The surface this antibody Fv covers is a patch of largely polar loops and neighbouring helices on the flavodoxin-like domain of the bifunctional cytochrome P450/NADPH--P450 reductase from Fusarium oxysporum.

Target: MAIFYGSNSGTCEALANRLASDAPSHGFSATTVGPLDQAKQNLPEDRPVVIVTASYEGQPPSNAAHFIKWMEDLDGNDMEKVSYAVFACGHHDWVETFHRIPKLVDSTLEKRGGTRLVPMGSADAATSDMFSDFEAWEDIVL

Starting design: VH: QVQLQESGPGLVKPSQTLSLTCSFSGFPLDDTDGAVGWIRQPSGKGLEWLAYIFLFDSKLYNPSLKSRLTISKDTSKNQVSLKITSVTAADTAVYFCARPEGSTTDYWGQGTLVTVSS VL: DIQMTQSTSSLSASVGDRVTITCRASQRILNLLAWYQQKPGKAVKLLIYYANNLQSGVPSRFSGSGSGTDYTLTISSLQQEDFATYFCQQNFNDTFTFGQGTKLEIK

Here is the predicted structure of the unmutated complex.
Amino acid sequence: MAIFYGSNSGTCEALANRLASDAPSHGFSATTVGPLDQAKQNLPEDRPVVIVTASYEGQPPSNAAHFIKWMEDLDGNDMEKVSYAVFACGHHDWVETFHRIPKLVDSTLEKRGGTRLVPMGSADAATSDMFSDFEAWEDIVL
Amino acid sequence: QVQLQESGPGLVKPSQTLSLTCSFSGFPLDDTDGAVGWIRQPSGKGLEWLAYIFLFDSKLYNPSLKSRLTISKDTSKNQVSLKITSVTAADTAVYFCARPEGSTTDYWGQGTLVTVSS
Amino acid sequence: DIQMTQSTSSLSASVGDRVTITCRASQRILNLLAWYQQKPGKAVKLLIYYANNLQSGVPSRFSGSGSGTDYTLTISSLQQEDFATYFCQQNFNDTFTFGQGTKLEIK
Repeated sequence: MAIFYGSNSGTCEALANRLASDAPSHGFSATTVGPLDQAKQNLPEDRPVVIVTASYEGQPPSNAAHFIKWMEDLDGNDMEKVSYAVFACGHHDWVETFHRIPKLVDSTLEKRGGTRLVPMGSADAATSDMFSDFEAWEDIVL
Repeated sequence: QVQLQESGPGLVKPSQTLSLTCSFSGFPLDDTDGAVGWIRQPSGKGLEWLAYIFLFDSKLYNPSLKSRLTISKDTSKNQVSLKITSVTAADTAVYFCARPEGSTTDYWGQGTLVTVSS
Repeated sequence: DIQMTQSTSSLSASVGDRVTITCRASQRILNLLAWYQQKPGKAVKLLIYYANNLQSGVPSRFSGSGSGTDYTLTISSLQQEDFATYFCQQNFNDTFTFGQGTKLEIK
């Protein structure tokens, strides 16, 4: 399993590290964690990809900007060998920009031939309990 | 060597807008790790976070103050500015410019006192 | 809103003492906790990040521990320069909340 995070405040990074800590007890070996920009042009095809990321006023986190720009230039079925899941973490900023970046990642990978392993998980904007939302999604993806 | 220098008015009258500027040296604001923001401390009291601004002008505001705060940056001048509208005596504090804790580094200015008084 | 509580506002100690300062979060914060030192007339200084990582240039007598909602800063052998006010800060869920501070004073 390869886990990538996009985070300005550290929240998505903490959730990504929690997922990596939980993964071995669910049979995943060789789990890696890194910033999402490290996956630019280098999404693994031999293991599940998990992306934990956020939007900030509809814009990518600082450590995901190059990855998002690269994704916007993808074509055809460029991601046909990629298996992925996305979790959207972040703030309760409900407008048309709500979770725009995680939604963009999830839909673009599918549109480019990627295999969505589970529906995109997301923090409920109306609750203070993002961790419970993450745990429920984690139970499905693991 | 990272240096942060606050500049502010010293004295502001109630109901006016407080404007602060932070000037940076030792790193460019267009660096992916170069988030910057503002924290204040009323005399003899604790620290209160106000706002941070990030690479693509994305912003995080303290929710209790969000309606009164505007943060902006000018990367060509290596400066970040904060405005607080409709000030009261409760806004009297030392205002610190800070580069927030990321994965490895954090820097604070020396602070500038702003007094809200008639 | 995540609240950070430092239940002790002031603590007296002597040089050479082992000192522990505590911080409690109102919910789990996944070790997204930092400790800061503030001295009068000086810039605030980061000591510990991610609950237990020592910031570069900080003396090894400082350490952080804890998880979940309960976190501690420990000074193993107090030095004269360590008399200051200490703040914890969380940064989970896109907010940044400080504890009220613990002033460490000379006995």

All structures and binding effects here come from computational prediction, not from laboratory measurement. Numbering runs sequentially along each chain, not by an antibody scheme. Each design is made from, and compared with, the best so far, called the incumbent.

Light-chain Leu30 rests against target Ala14, Leu15 and Phe131, while light-chain Asp94 hydrogen-bonds to target Ser9 and touches His91. What affinity change do we expect from Leu30Val + Asp94Arg?

Result: A large predicted decrease. No reliable bound arrangement emerges, so there are no new contacts to read. Shortening the leucine or replacing a small acid with a long cation could each be responsible.

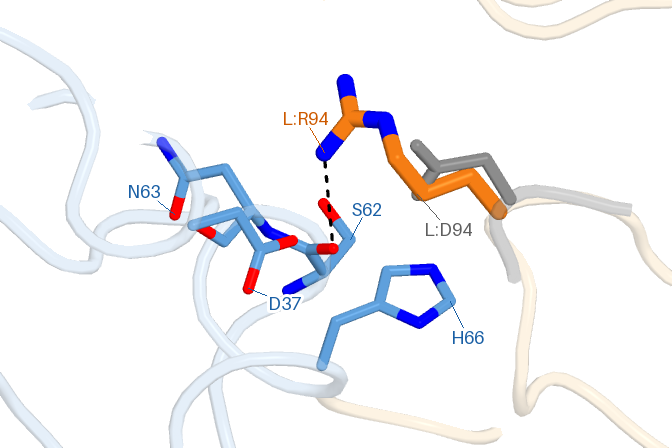
Light-chain Asp94Arg, with the old binder laid onto the new pose, showing the old side chain in gray, the new in orange, and target Asp37, Ser62, Asn63 and His66 in blue. Throughout, dashed lines are the polar contacts of just the one model drawn; the text follows the consensus of the predictions, so the two can differ.

Heavy-chain Phe54 lies against target Asn8, and light-chain Asp94 bonds to target Ser9. After heavy-chain Phe54Leu + light-chain Asp94Gln, how well does the antibody bind?

Result: Probably far less well. Its placement on the target is again uncertain. A ring and a negative charge disappear together, and we cannot separate their costs.

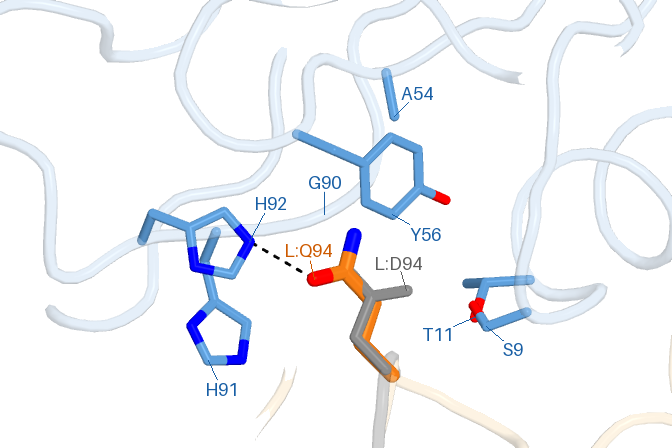
Light-chain Asp94Gln with target Ser9, Thr11, Tyr56 and His91.

Heavy-chain Asp57 only grazes target Glu57, while heavy-chain Phe54 covers target Asn8. Were the binder to carry Phe54Gln + Asp57Tyr, how would it fare?

Result: Likely far worse than the incumbent, with no dependable modelled pose. Losing the ring at 54 is a recurring suspect, though the bulky new tyrosine may also interfere.

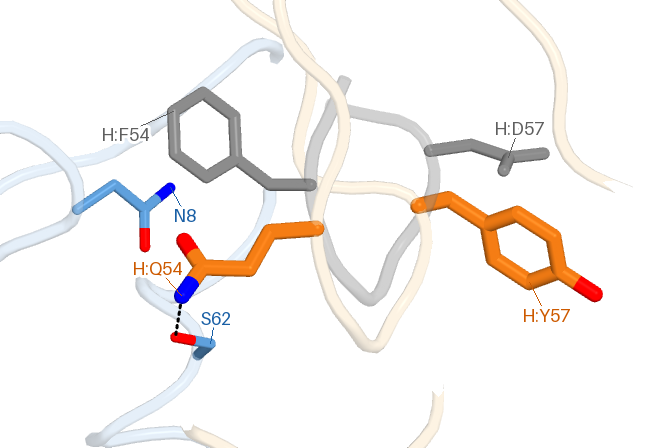
Heavy-chain Phe54Gln + Asp57Tyr with target Asn8 and Ser62.

Heavy-chain Phe56 sits on target Gln59, Pro60 and Ala65. Light-chain Arg28 touches target Phe131 and forms a salt bridge with Glu135, near the like-charged Arg18. Is binding better with heavy-chain Phe56Ser + light-chain Arg28Lys?

Result: No, it is predicted to be far worse. The complex is too uncertain to inspect. Since lysine keeps the charge while serine gives up a whole ring, position 56 seems the likelier cause.

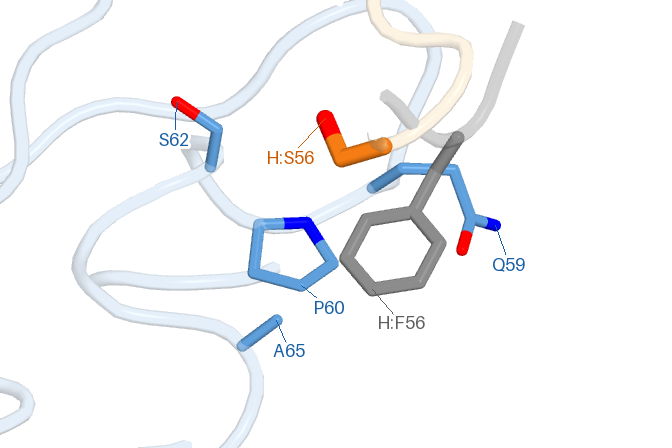
Heavy-chain Phe56Ser with target Gln59, Pro60, Ser62 and Ala65.

Light-chain Tyr50 touches and hydrogen-bonds to target Glu13, and heavy-chain Phe56 still covers the patch around target Pro60. Is heavy-chain Phe56Trp + light-chain Tyr50Asn going to bind worse?

Result: No, about equally in the prediction, so the starting design remains the incumbent. The tryptophan meets target Ser62, Ala65 and His66, while the asparagine makes no lasting contact. Either the bond to target Glu13 is dispensable or gains elsewhere offset its loss.

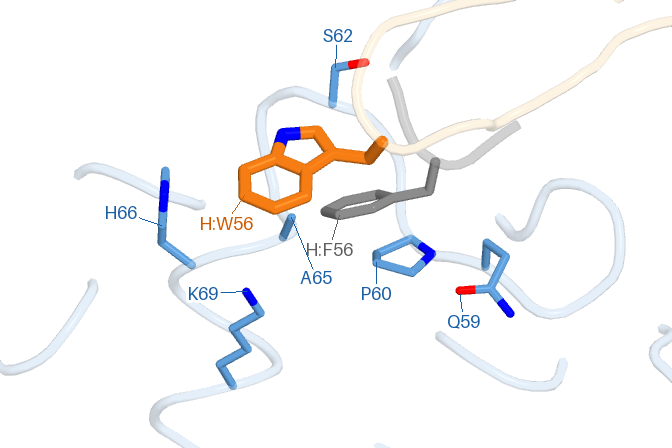
Heavy-chain Phe56Trp with target Pro60, Ser62, Ala65 and His66.

Heavy-chain Leu60 leans on target Tyr56, in the same CDR-H2 that sets Phe56 against target Gln59, Pro60 and Ala65. What is the expected affinity change for heavy-chain Phe56Tyr + Leu60Met?

Result: A large predicted increase, and this design becomes the incumbent. The new tyrosine contacts target Ala65 and His66, hydrogen-bonding to the latter, and the methionine spans target Ser9 and Tyr56. Heavy-chain Lys66 also gains a salt bridge to target Glu57, and heavy-chain Ser103 a backbone bond to target Ser9. A polar-tipped ring and a flexible hydrophobic chain plausibly suit this polar surface, but neither earns the credit alone.

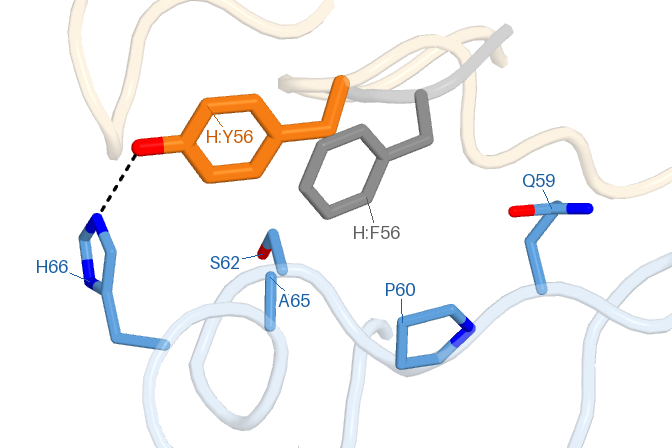
Heavy-chain Phe56Tyr with target Gln59, Pro60, Ala65 and His66.

In this incumbent, heavy-chain Tyr61 touches target Glu57, and light-chain Asp94 hydrogen-bonds to target Ser9 and Thr11. How well does it bind after heavy-chain Tyr61Trp + light-chain Asp94Thr?

Result: Probably less well than before. The tryptophan adds a hydrogen bond to target Glu57, but the threonine merely rests against target Thr11 and Gly90. A carboxylate is a good acceptor for hydroxyl groups, and losing its bonds may outweigh the gain.

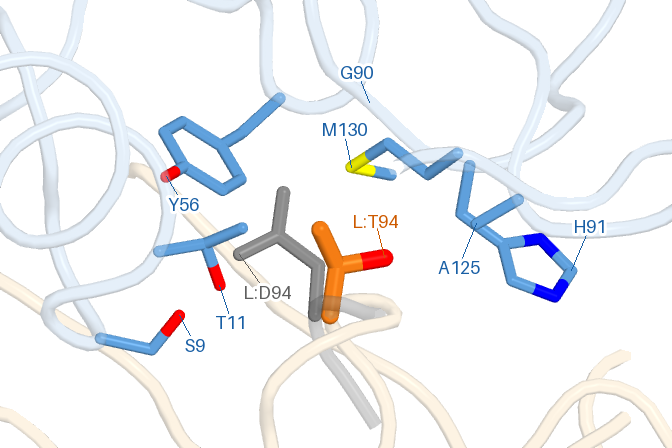
Light-chain Asp94Thr with target Ser9, Thr11, Tyr56 and Gly90.

Light-chain Asn91 hydrogen-bonds to the backbone of target Ser9 and, through its own backbone, to target Thr11. Heavy-chain Phe54 remains on target Asn8. How would a binder carrying heavy-chain Phe54Tyr + light-chain Asn91Ala fare?

Result: It is predicted to beat the incumbent, and both substitutions carry forward. The tyrosine stays on target Asn8. The alanine loses the bond to target Ser9 but keeps the one to Thr11, which now also bonds to the backbone of light-chain Asp94. A smaller residue may let CDR-L3 settle, though the contacts do not clearly explain the gain.

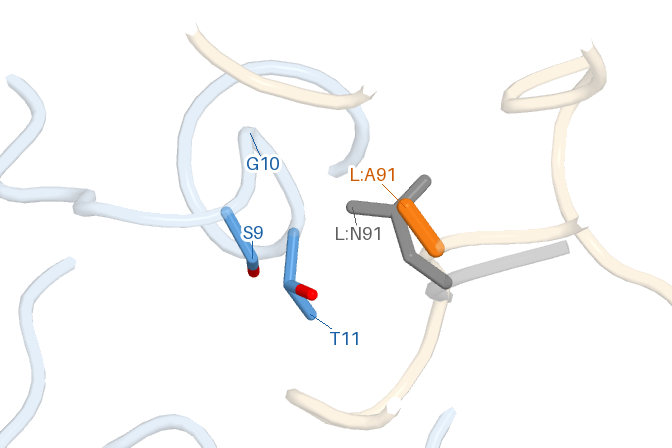
Light-chain Asn91Ala with target Ser9, Gly10 and Thr11.

Heavy-chain Thr32 and Ala35, in CDR-H1, make no consistent contact with the target. Does the antibody bind better with Thr32Pro + Ala35Gly?

Result: Yes, slightly better by prediction, and this is the new incumbent. The proline nestles against target Ser62 and Asn63, with a backbone hydrogen bond to Ser62, while the glycine stays out of contact. Proline's rigidity may hold the loop in a useful shape, perhaps accommodated by the flexible glycine.

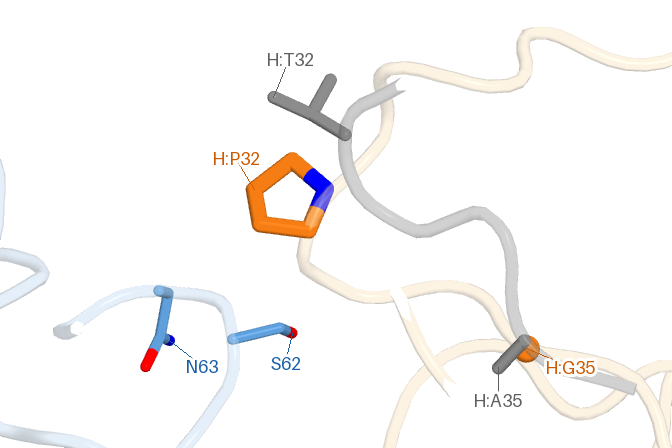
Heavy-chain Thr32Pro + Ala35Gly with target Ser62 and Asn63.

Heavy-chain Tyr56 touches target Ala65 and bonds to His66, while heavy-chain Ser103 in CDR-H3 pairs backbone to backbone with target Ser9. Will Tyr56His + Ser103Val bind worse?

Result: Yes, the computed binding is worse. Both hydrogen bonds survive, and the valine adds contact with target Gly10. However, the histidine now packs with target Ser62 and Ala65 and no longer His66, and light-chain Asp94 loses a bond to target Thr11. Keeping a hydrogen bond apparently does not guarantee the fit around it.

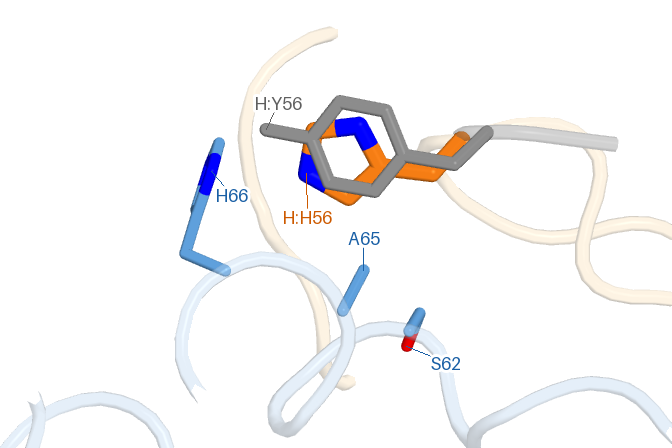
Heavy-chain Tyr56His with target Ser62, Ala65 and His66.

Heavy-chain Ser58 hydrogen-bonds to target Asn8 and the backbone of Pro60, and light-chain Thr95 just brushes target His92. What affinity change is expected from heavy-chain Ser58Gln + light-chain Thr95Leu?

Result: None to speak of is predicted, so the incumbent stays. The glutamine trades the bond to target Asn8 for one to Ser62, and the leucine settles against target His92. Losses elsewhere, including a bond from light-chain Asp94 to target Thr11, may cancel the added packing.

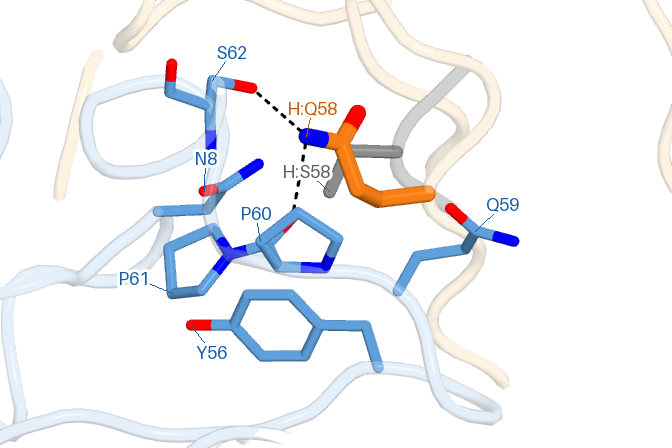
Heavy-chain Ser58Gln with target Asn8, Tyr56, Pro60 and Ser62.

Heavy-chain Pro28 has no regular partner on the target, and heavy-chain Tyr54 lies on target Asn8. After Pro28Ser + Tyr54Phe, how well does the antibody bind?

Result: Probably less well. The phenylalanine still meets target Asn8 and the serine finds no partner, but heavy-chain Pro32 loses its packing against target Ser62 and Asn63. This fits a useful role for the tyrosine hydroxyl, although removing a proline could equally loosen CDR-H1.

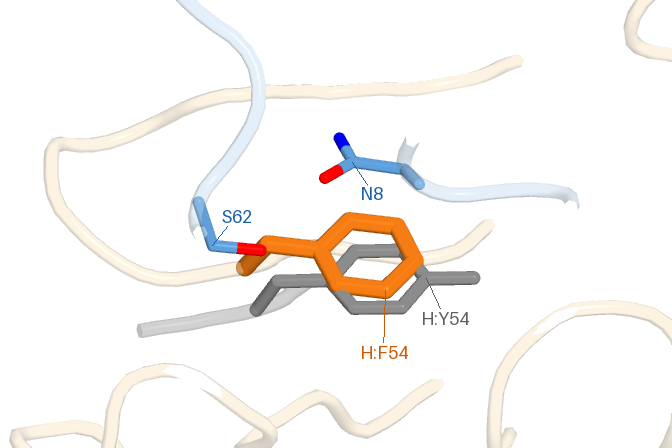
Heavy-chain Tyr54Phe with target Asn8 and Ser62.

Light-chain Phe92 sits among target Thr11, Leu15, Met130 and Phe131, whereas heavy-chain Lys59 only skims target Tyr56 and Glu57. With heavy-chain Lys59Val + light-chain Phe92His, how would the binder compare with the incumbent?

Result: It is expected to bind far worse. The valine remains marginal, and the histidine makes only a backbone hydrogen bond to target Thr11. The likeliest explanation is that a smaller, polar ring cannot satisfy this largely hydrophobic patch.

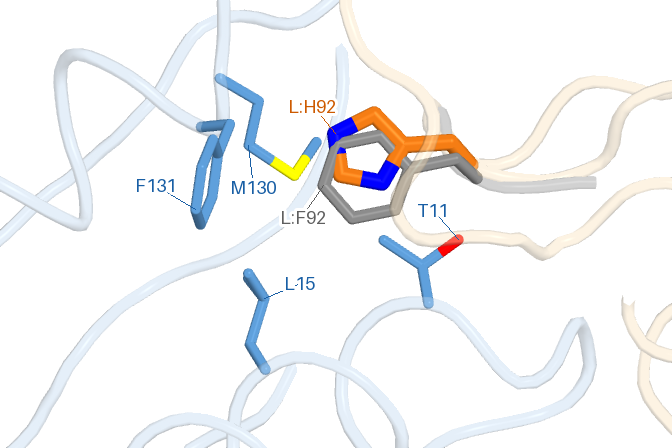
Light-chain Phe92His with target Thr11, Leu15, Met130 and Phe131.

Light-chain Asp94 now hydrogen-bonds to target Ser9, Thr11 and Tyr56, and heavy-chain Tyr54 covers target Asn8. Is heavy-chain Tyr54Asn + light-chain Asp94Ser going to bind worse?

Result: Yes, far worse as modelled. The asparagine moves to target Ser62, and the serine retains only the backbone bond to target Thr11. Losing the ring and dismantling the carboxylate's network probably both contribute.

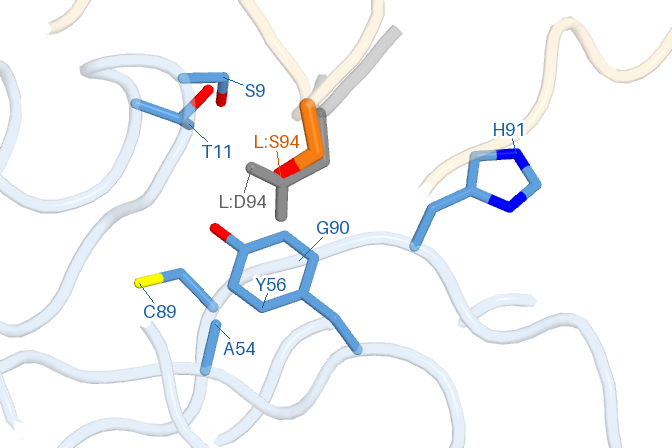
Light-chain Asp94Ser with target Ser9, Thr11, Tyr56 and His91.

The best design overall carries heavy-chain Thr32Pro + Ala35Gly + Phe54Tyr + Phe56Tyr + Leu60Met with light-chain Asn91Ala. It is predicted to bind far better than the start, with a confidently modelled interface.

Its sequence: VH: QVQLQESGPGLVKPSQTLSLTCSFSGFPLDDPDGGVGWIRQPSGKGLEWLAYIYLYDSKMYNPSLKSRLTISKDTSKNQVSLKITSVTAADTAVYFCARPEGSTTDYWGQGTLVTVSS VL: DIQMTQSTSSLSASVGDRVTITCRASQRILNLLAWYQQKPGKAVKLLIYYANNLQSGVPSRFSGSGSGTDYTLTISSLQQEDFATYFCQQAFNDTFTFGQGTKLEIK

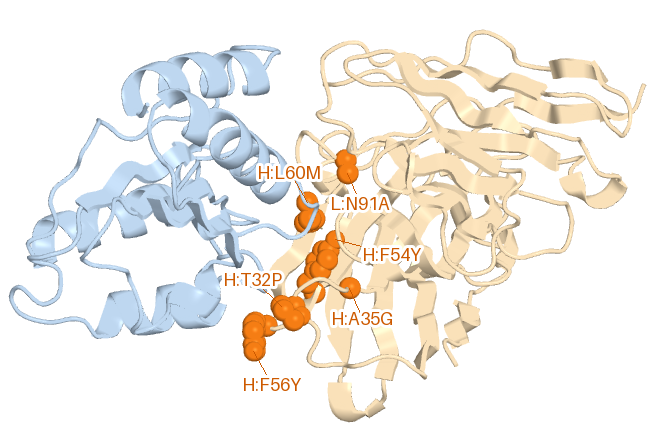
The whole final complex, with the target in pale blue, the binder in pale orange and side chains that differ from the start as orange spheres.

What, then, does this target want? On the light chain, the predictions favor Asp94, a compact acid that bonds to target Ser9, Thr11 and Tyr56, and Phe92, a hydrophobic ring against target Leu15, Met130 and Phe131. A small residue suffices at light-chain 91, where the backbone makes the bond.

On the heavy chain, they favor an aromatic residue at 54 over target Asn8, preferably tyrosine, and a tyrosine at 56 beside target Ala65 and His66, accompanied by a flexible methionine at 60. Proline at heavy-chain 32 with glycine at 35 adds a little.

The predictions disfavor every design that replaces light-chain Asp94, removes the ring at heavy-chain 54 or 56, or puts histidine at heavy-chain 56 or light-chain 92. Because substitutions come in pairs, these assignments remain inferences, firmest where several designs agree. New contacts elsewhere do not appear to repay the loss of these central ones.